The starting design is a 120-residue nanobody that sits against a mostly helical patch of a bacteriophage protein, using CDR2, CDR3 and part of its framework. Nothing here has been assayed, so every structure and every effect on binding is a model's prediction.

Target: MERDELADDRMAFMAGEVGCVVFELIYNGIEINKDNIVGFLEGKRKAVGNVIHKGVLRDAAEMVRKGK

Starting nanobody: QVQLQESGGGLVQAGGSLRLSCAASGRTLSDYNVAWFRQTPGKEREFVAAITWDGDVTLYADSVKGRLTISRGNAKNTVSLQMNVLKPDDTAVYYCAASEEFGLLTMPYWGQGTQVTVSS

Numbering runs sequentially along each chain, without an antibody scheme. The binder's Leu59 in CDR2 and Phe102 and Leu104 in CDR3 gather around target Phe40. The backbones of Leu104 and Leu105 hydrogen-bond to target Glu24, while Asp54 and Asp56 in CDR2 form salt bridges with target Lys46. From the framework, Phe47 rests on target Asn28 and Ile30, and Asp62 hydrogen-bonds to the neighbouring loop. Each design is compared with the parent sequence, meaning the best one so far.

The first design combines Asp56→Asn and Leu59→Phe, which seems to hurt predicted binding. Asn56 has roughly the shape of aspartate but no charge, and the salt bridge to target Lys46 fades to a glancing contact. Phe59 keeps leucine's contacts with target Asn36 and Phe40 and adds Gly39, while binder Trp53 settles against Lys46. The lost charge is a plausible cause, though the two swaps can't be separated here.

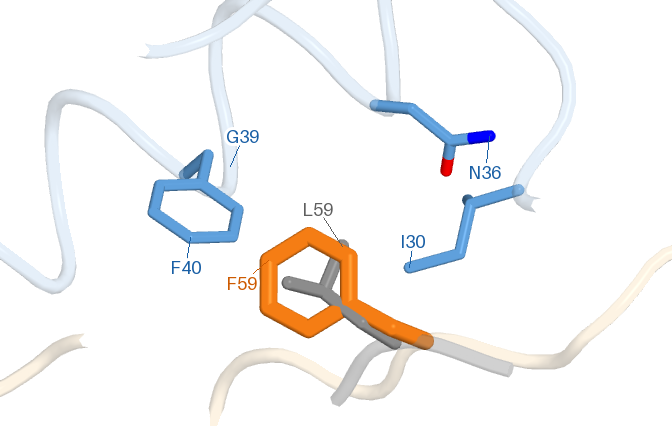
Leu59→Phe beside target Ile30, Asn36, Gly39 and Phe40, with the old side chain gray, the new one orange and target residues blue. In every panel, a dashed line is a polar contact in that particular model; the discussion ignores those that don't recur across predictions.

With Asp56→Gln alone, the binder's modelled hold on the target is weaker. Glutamine is longer and can still hydrogen-bond, but it only grazes target Lys46. This suggests that a neutral polar group is a poor substitute for the carboxylate.

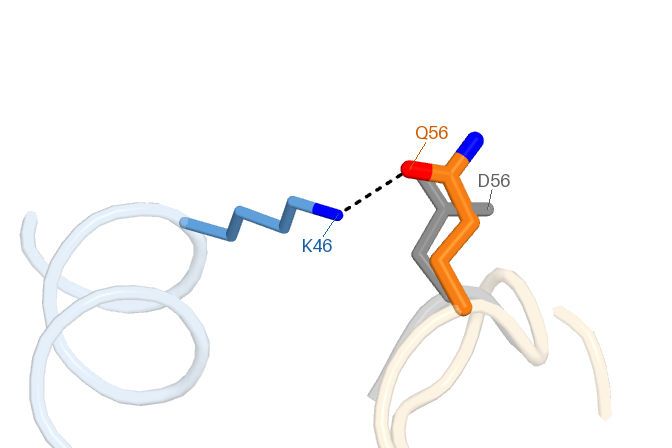
Asp56→Gln and target Lys46.

Following Leu59→Ile and Phe102→Val, predicted affinity drops sharply, and the binder can no longer be placed reliably. Both original residues lie against target Phe40, and both replacements branch at the first side-chain carbon, with valine also much smaller than phenylalanine. The pair probably spoils the hydrophobic fit, but either swap could be responsible.

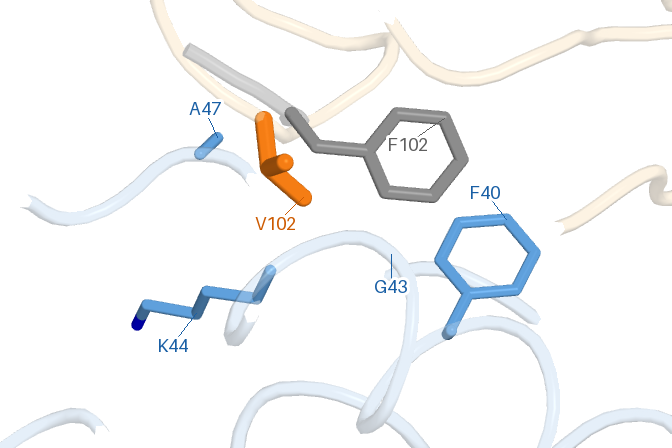
Phe102→Val with target Phe40, Gly43, Lys44 and Ala47.

Phe102→Leu on its own looks harmful to predicted binding. Leucine still meets target Phe40 and Gly43 but loses Lys44, and a new contact between binder Trp53 and target Lys46 doesn't make up the difference. Glycine leaves an open patch on a helix, and a flat ring probably covers that patch and the adjacent lysine better than leucine can.

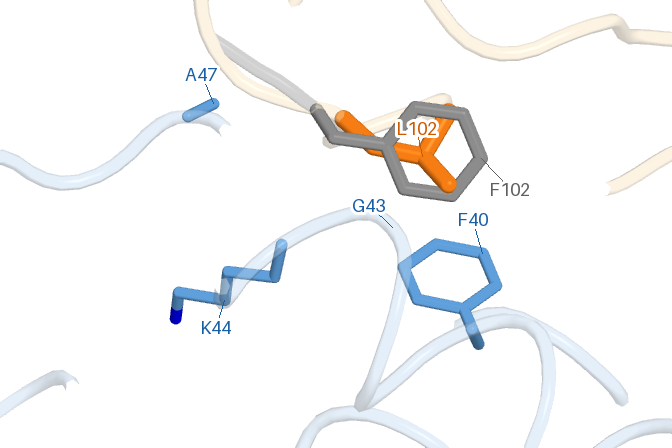
Phe102→Leu with target Phe40, Gly43, Lys44 and Ala47.

In the design carrying Thr52→Arg and Asp54→Ala, the computed hold is far weaker, with no dependable binding mode. In the parent sequence, Thr52 just brushes target Gly43, and Asp54 pairs with target Lys46. The swaps remove that negative charge and add a long, positive side chain near a helix bearing lysines. Lost attraction, repulsion and crowding are all possible explanations.

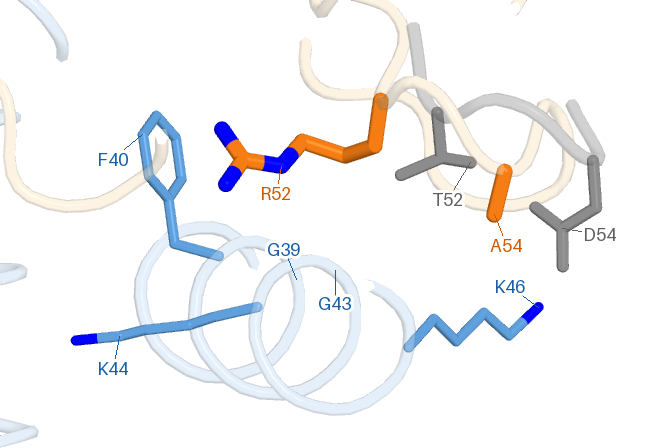
Thr52→Arg and Asp54→Ala with target Gly39, Phe40, Gly43, Lys44 and Lys46.

Predicted affinity after Leu59→Trp and Gly103→Ile falls steeply, and the model finds no convincing complex. Leu59 normally nestles against target Asn36 and Phe40, while Gly103 lies at the edge of contact with target Glu24 and Phe40. Both swaps add bulk around the same target ring, so overcrowding is a reasonable guess.

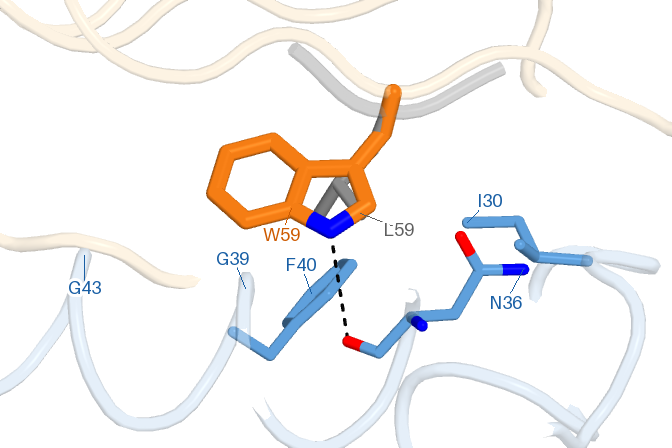
Leu59→Trp with target Ile30, Asn36, Gly39, Phe40 and Gly43.

Leu104→Ile appears to damage predicted binding badly, leaving the binder's position uncertain. Leu104 touches target Asn28 and Phe40 and hydrogen-bonds through its backbone to target Glu24. Isoleucine has the same size and similar hydrophobicity, so shape is the likely issue. Branching right beside the backbone may disturb the loop or its fit against the target.

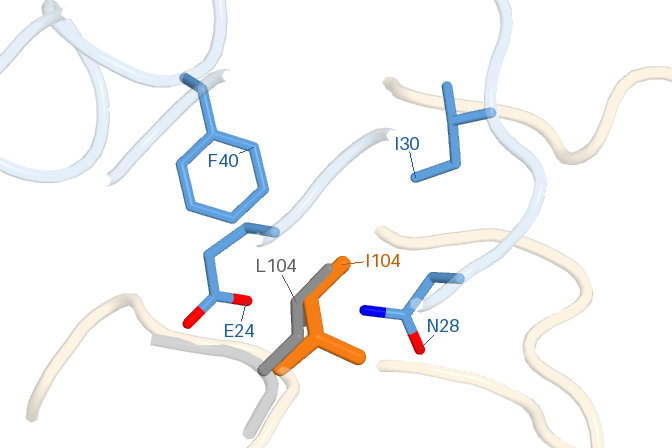
Leu104→Ile with target Glu24, Asn28, Ile30 and Phe40.

With Asp56→Gly, the modelled grip loosens. The salt bridge disappears, and hardly any contact with target Lys46 remains. Asparagine, glutamine and glycine differ in size and flexibility, yet each appears in a poorer design, which points to the negative charge as what matters at this position.

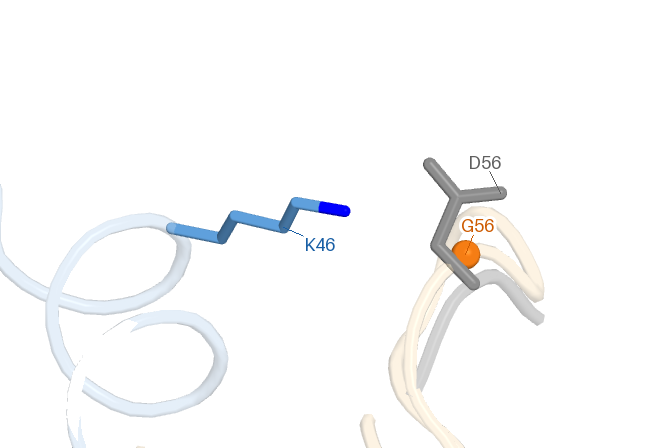
Asp56→Gly and target Lys46.

Following Leu104→Phe, predicted affinity increases. Phe104 keeps the backbone hydrogen bond to target Glu24 and the contact with target Phe40, although it gives up Asn28. The gain may come from a better fit between two aromatic rings, and phenylalanine also avoids isoleucine's early branch. This design becomes the parent sequence.

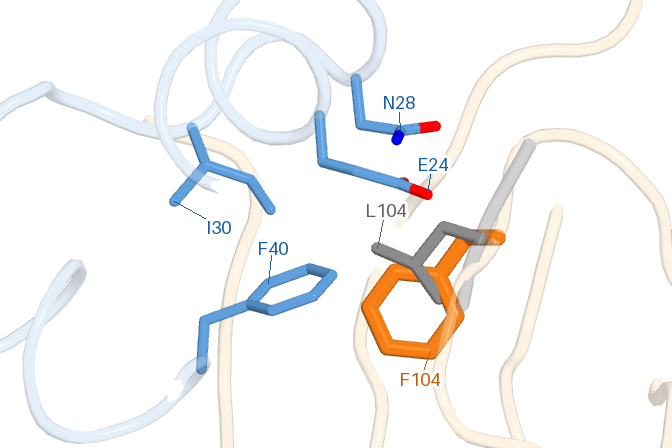
Leu104→Phe with target Glu24, Asn28, Ile30 and Phe40.

Thr52→Ser together with Trp53→Ala seems to help predicted binding. Before the swaps, Thr52 skims target Gly43 and Trp53 hydrogen-bonds to the backbone of target Lys46. Afterwards, neither position touches the target consistently, so the contacts don't explain the gain. Smaller side chains might let CDR2 settle more comfortably, but neither swap can be credited alone. Both join Phe104 in the parent sequence.

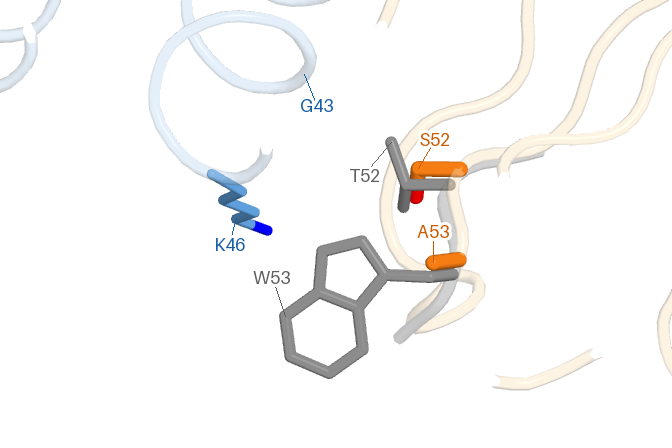
Thr52→Ser and Trp53→Ala with target Gly43 and Lys46.

In the design with Glu100→Lys and Phe102→Tyr, the binder's computed hold is weaker. Lys100, like the glutamate before it, makes only marginal contact with target Ala47. Tyr102 retains target Phe40, Gly43 and Lys44, and binder Asp54 now also leans against target Lys46. No lost contact accounts for the result. Reversing a charge near the target's lysines could be costly, as could putting a hydroxyl into a hydrophobic site.

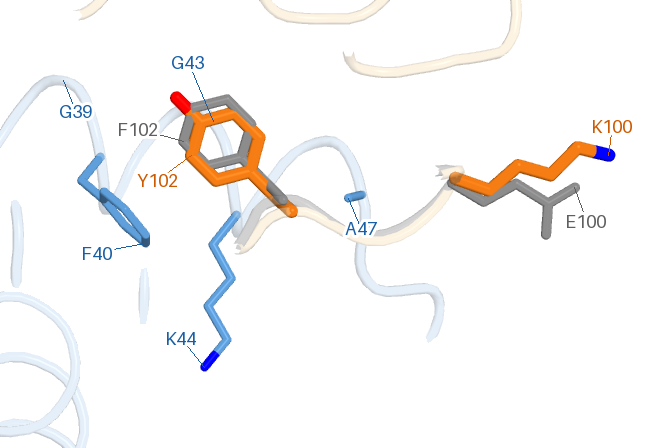
Glu100→Lys and Phe102→Tyr with target Gly39, Phe40, Gly43, Lys44 and Ala47.

Predicted affinity after Val57→Ile stays about level with the parent sequence. Either side chain rests on target Gly39, and the extra carbon finds no new partner. There seems to be room for it but little to gain, so Val57 stays.

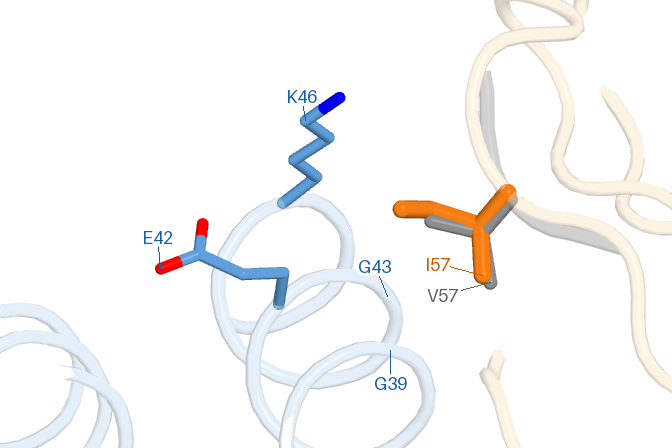
Val57→Ile with target Gly39, Glu42, Gly43 and Lys46.

Gly103→Pro looks very costly for predicted binding, and no trustworthy placement emerges. Gly103 has only slight contact with target Glu24 and Phe40, but it links the binder's Phe102 and Phe104. Glycine permits backbone angles that proline and isoleucine resist, so the loop may need that freedom, or simply the empty space, to present both rings.

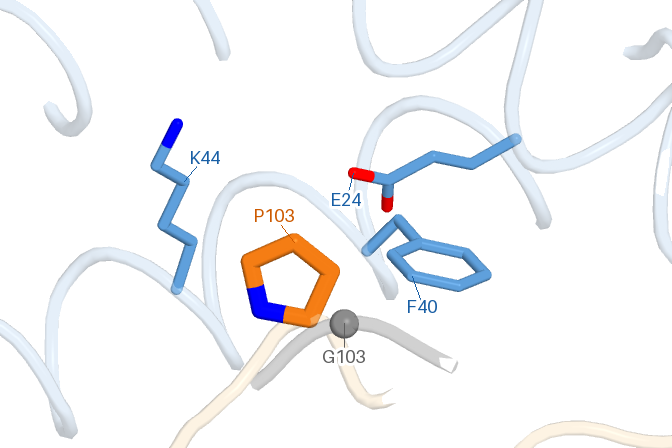
Gly103→Pro with target Glu24, Phe40 and Lys44.

With Val57→Ile and Phe104→Pro, the modelled hold is much weaker and the binding mode is unresolved. Ile57, at the position facing target Gly39, is roughly neutral by itself, so suspicion falls on Pro104. Proline removes the aromatic ring that lies against target Phe40, and it has no backbone NH to donate to target Glu24.

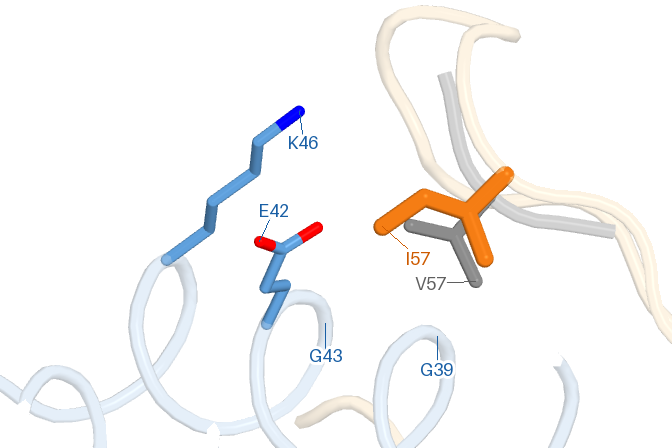
Val57→Ile with target Gly39, Glu42, Gly43 and Lys46.

Following Asp54→Gly and Phe104→Ala, predicted affinity decreases greatly, and the model can't settle on a complex. Glycine cannot form the salt bridge to target Lys46. Alanine could in principle keep the backbone bond to target Glu24, but its methyl group offers little to target Phe40. With separate parts of the interface changed together, the share of each is unknown.

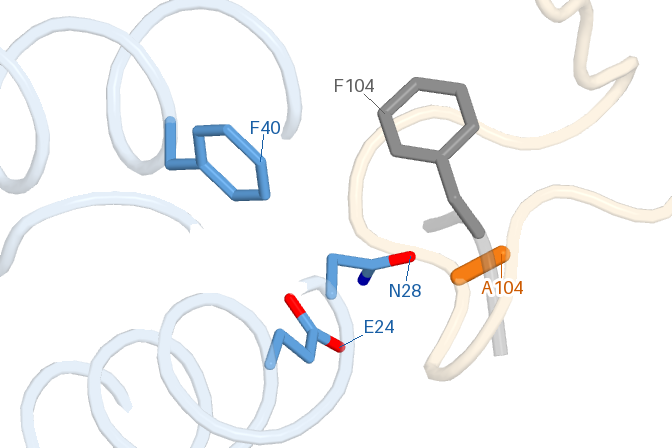
Phe104→Ala with target Glu24, Asn28 and Phe40.

Asn33→Asp, in CDR1, seems to hurt predicted binding severely, again leaving no credible placement. Asn33 makes only faint contact with target Ala47, which doesn't explain so large an effect. The new charge may be poorly solvated there, or the amide may help organise the binder's own loops.

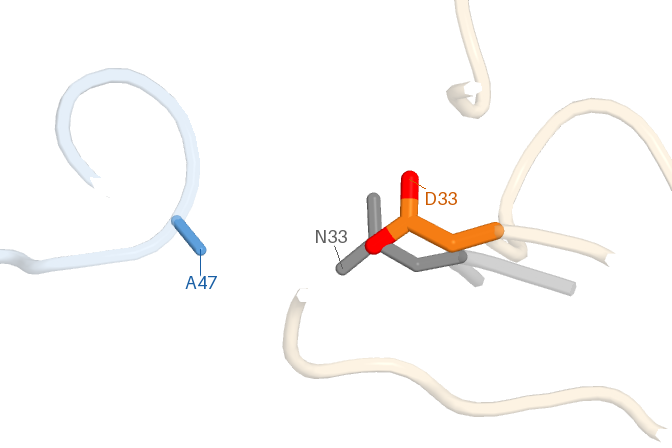
Asn33→Asp and target Ala47.

The best design overall carries Thr52→Ser, Trp53→Ala and Leu104→Phe. It is predicted to bind far better than the starting nanobody, and its interface is modelled with confidence. It keeps both salt bridges to target Lys46 and also shows one between framework Lys65 and target Glu31.

Final nanobody: QVQLQESGGGLVQAGGSLRLSCAASGRTLSDYNVAWFRQTPGKEREFVAAISADGDVTLYADSVKGRLTISRGNAKNTVSLQMNVLKPDDTAVYYCAASEEFGFLTMPYWGQGTQVTVSS

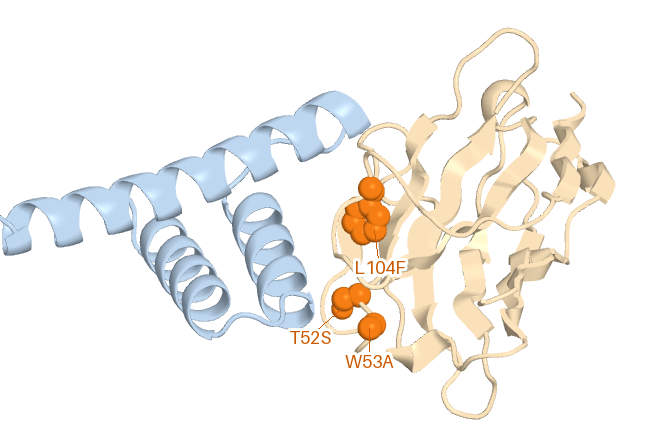
The whole final complex, with the target pale blue, the binder pale orange and the side chains that differ from the start as orange spheres.

For this target, the predictions favor a hydrophobic cluster around its Phe40, with phenylalanine at binder positions 102 and 104, glycine between them, and leucine retained at 59. They also favor negative charge facing target Lys46, clearly at Asp56 and probably at Asp54, which is only ever changed alongside another residue. Small residues at 52 and 53 do well as a pair, and 57 accepts valine or isoleucine. The best model also keeps the backbone bond from 104 to target Glu24, Leu105 against target Glu24 and Tyr27, and the framework contacts of Phe47 and Asp62, although those last three residues are untested.

The predictions argue against neutralising Asp56, shrinking either CDR3 phenylalanine, putting isoleucine at 104 or proline at 103 or 104, and introducing aspartate at 33. Added bulk at 59 or 103 and positive charge at 52 or 100 also look risky, though that evidence comes only from paired swaps.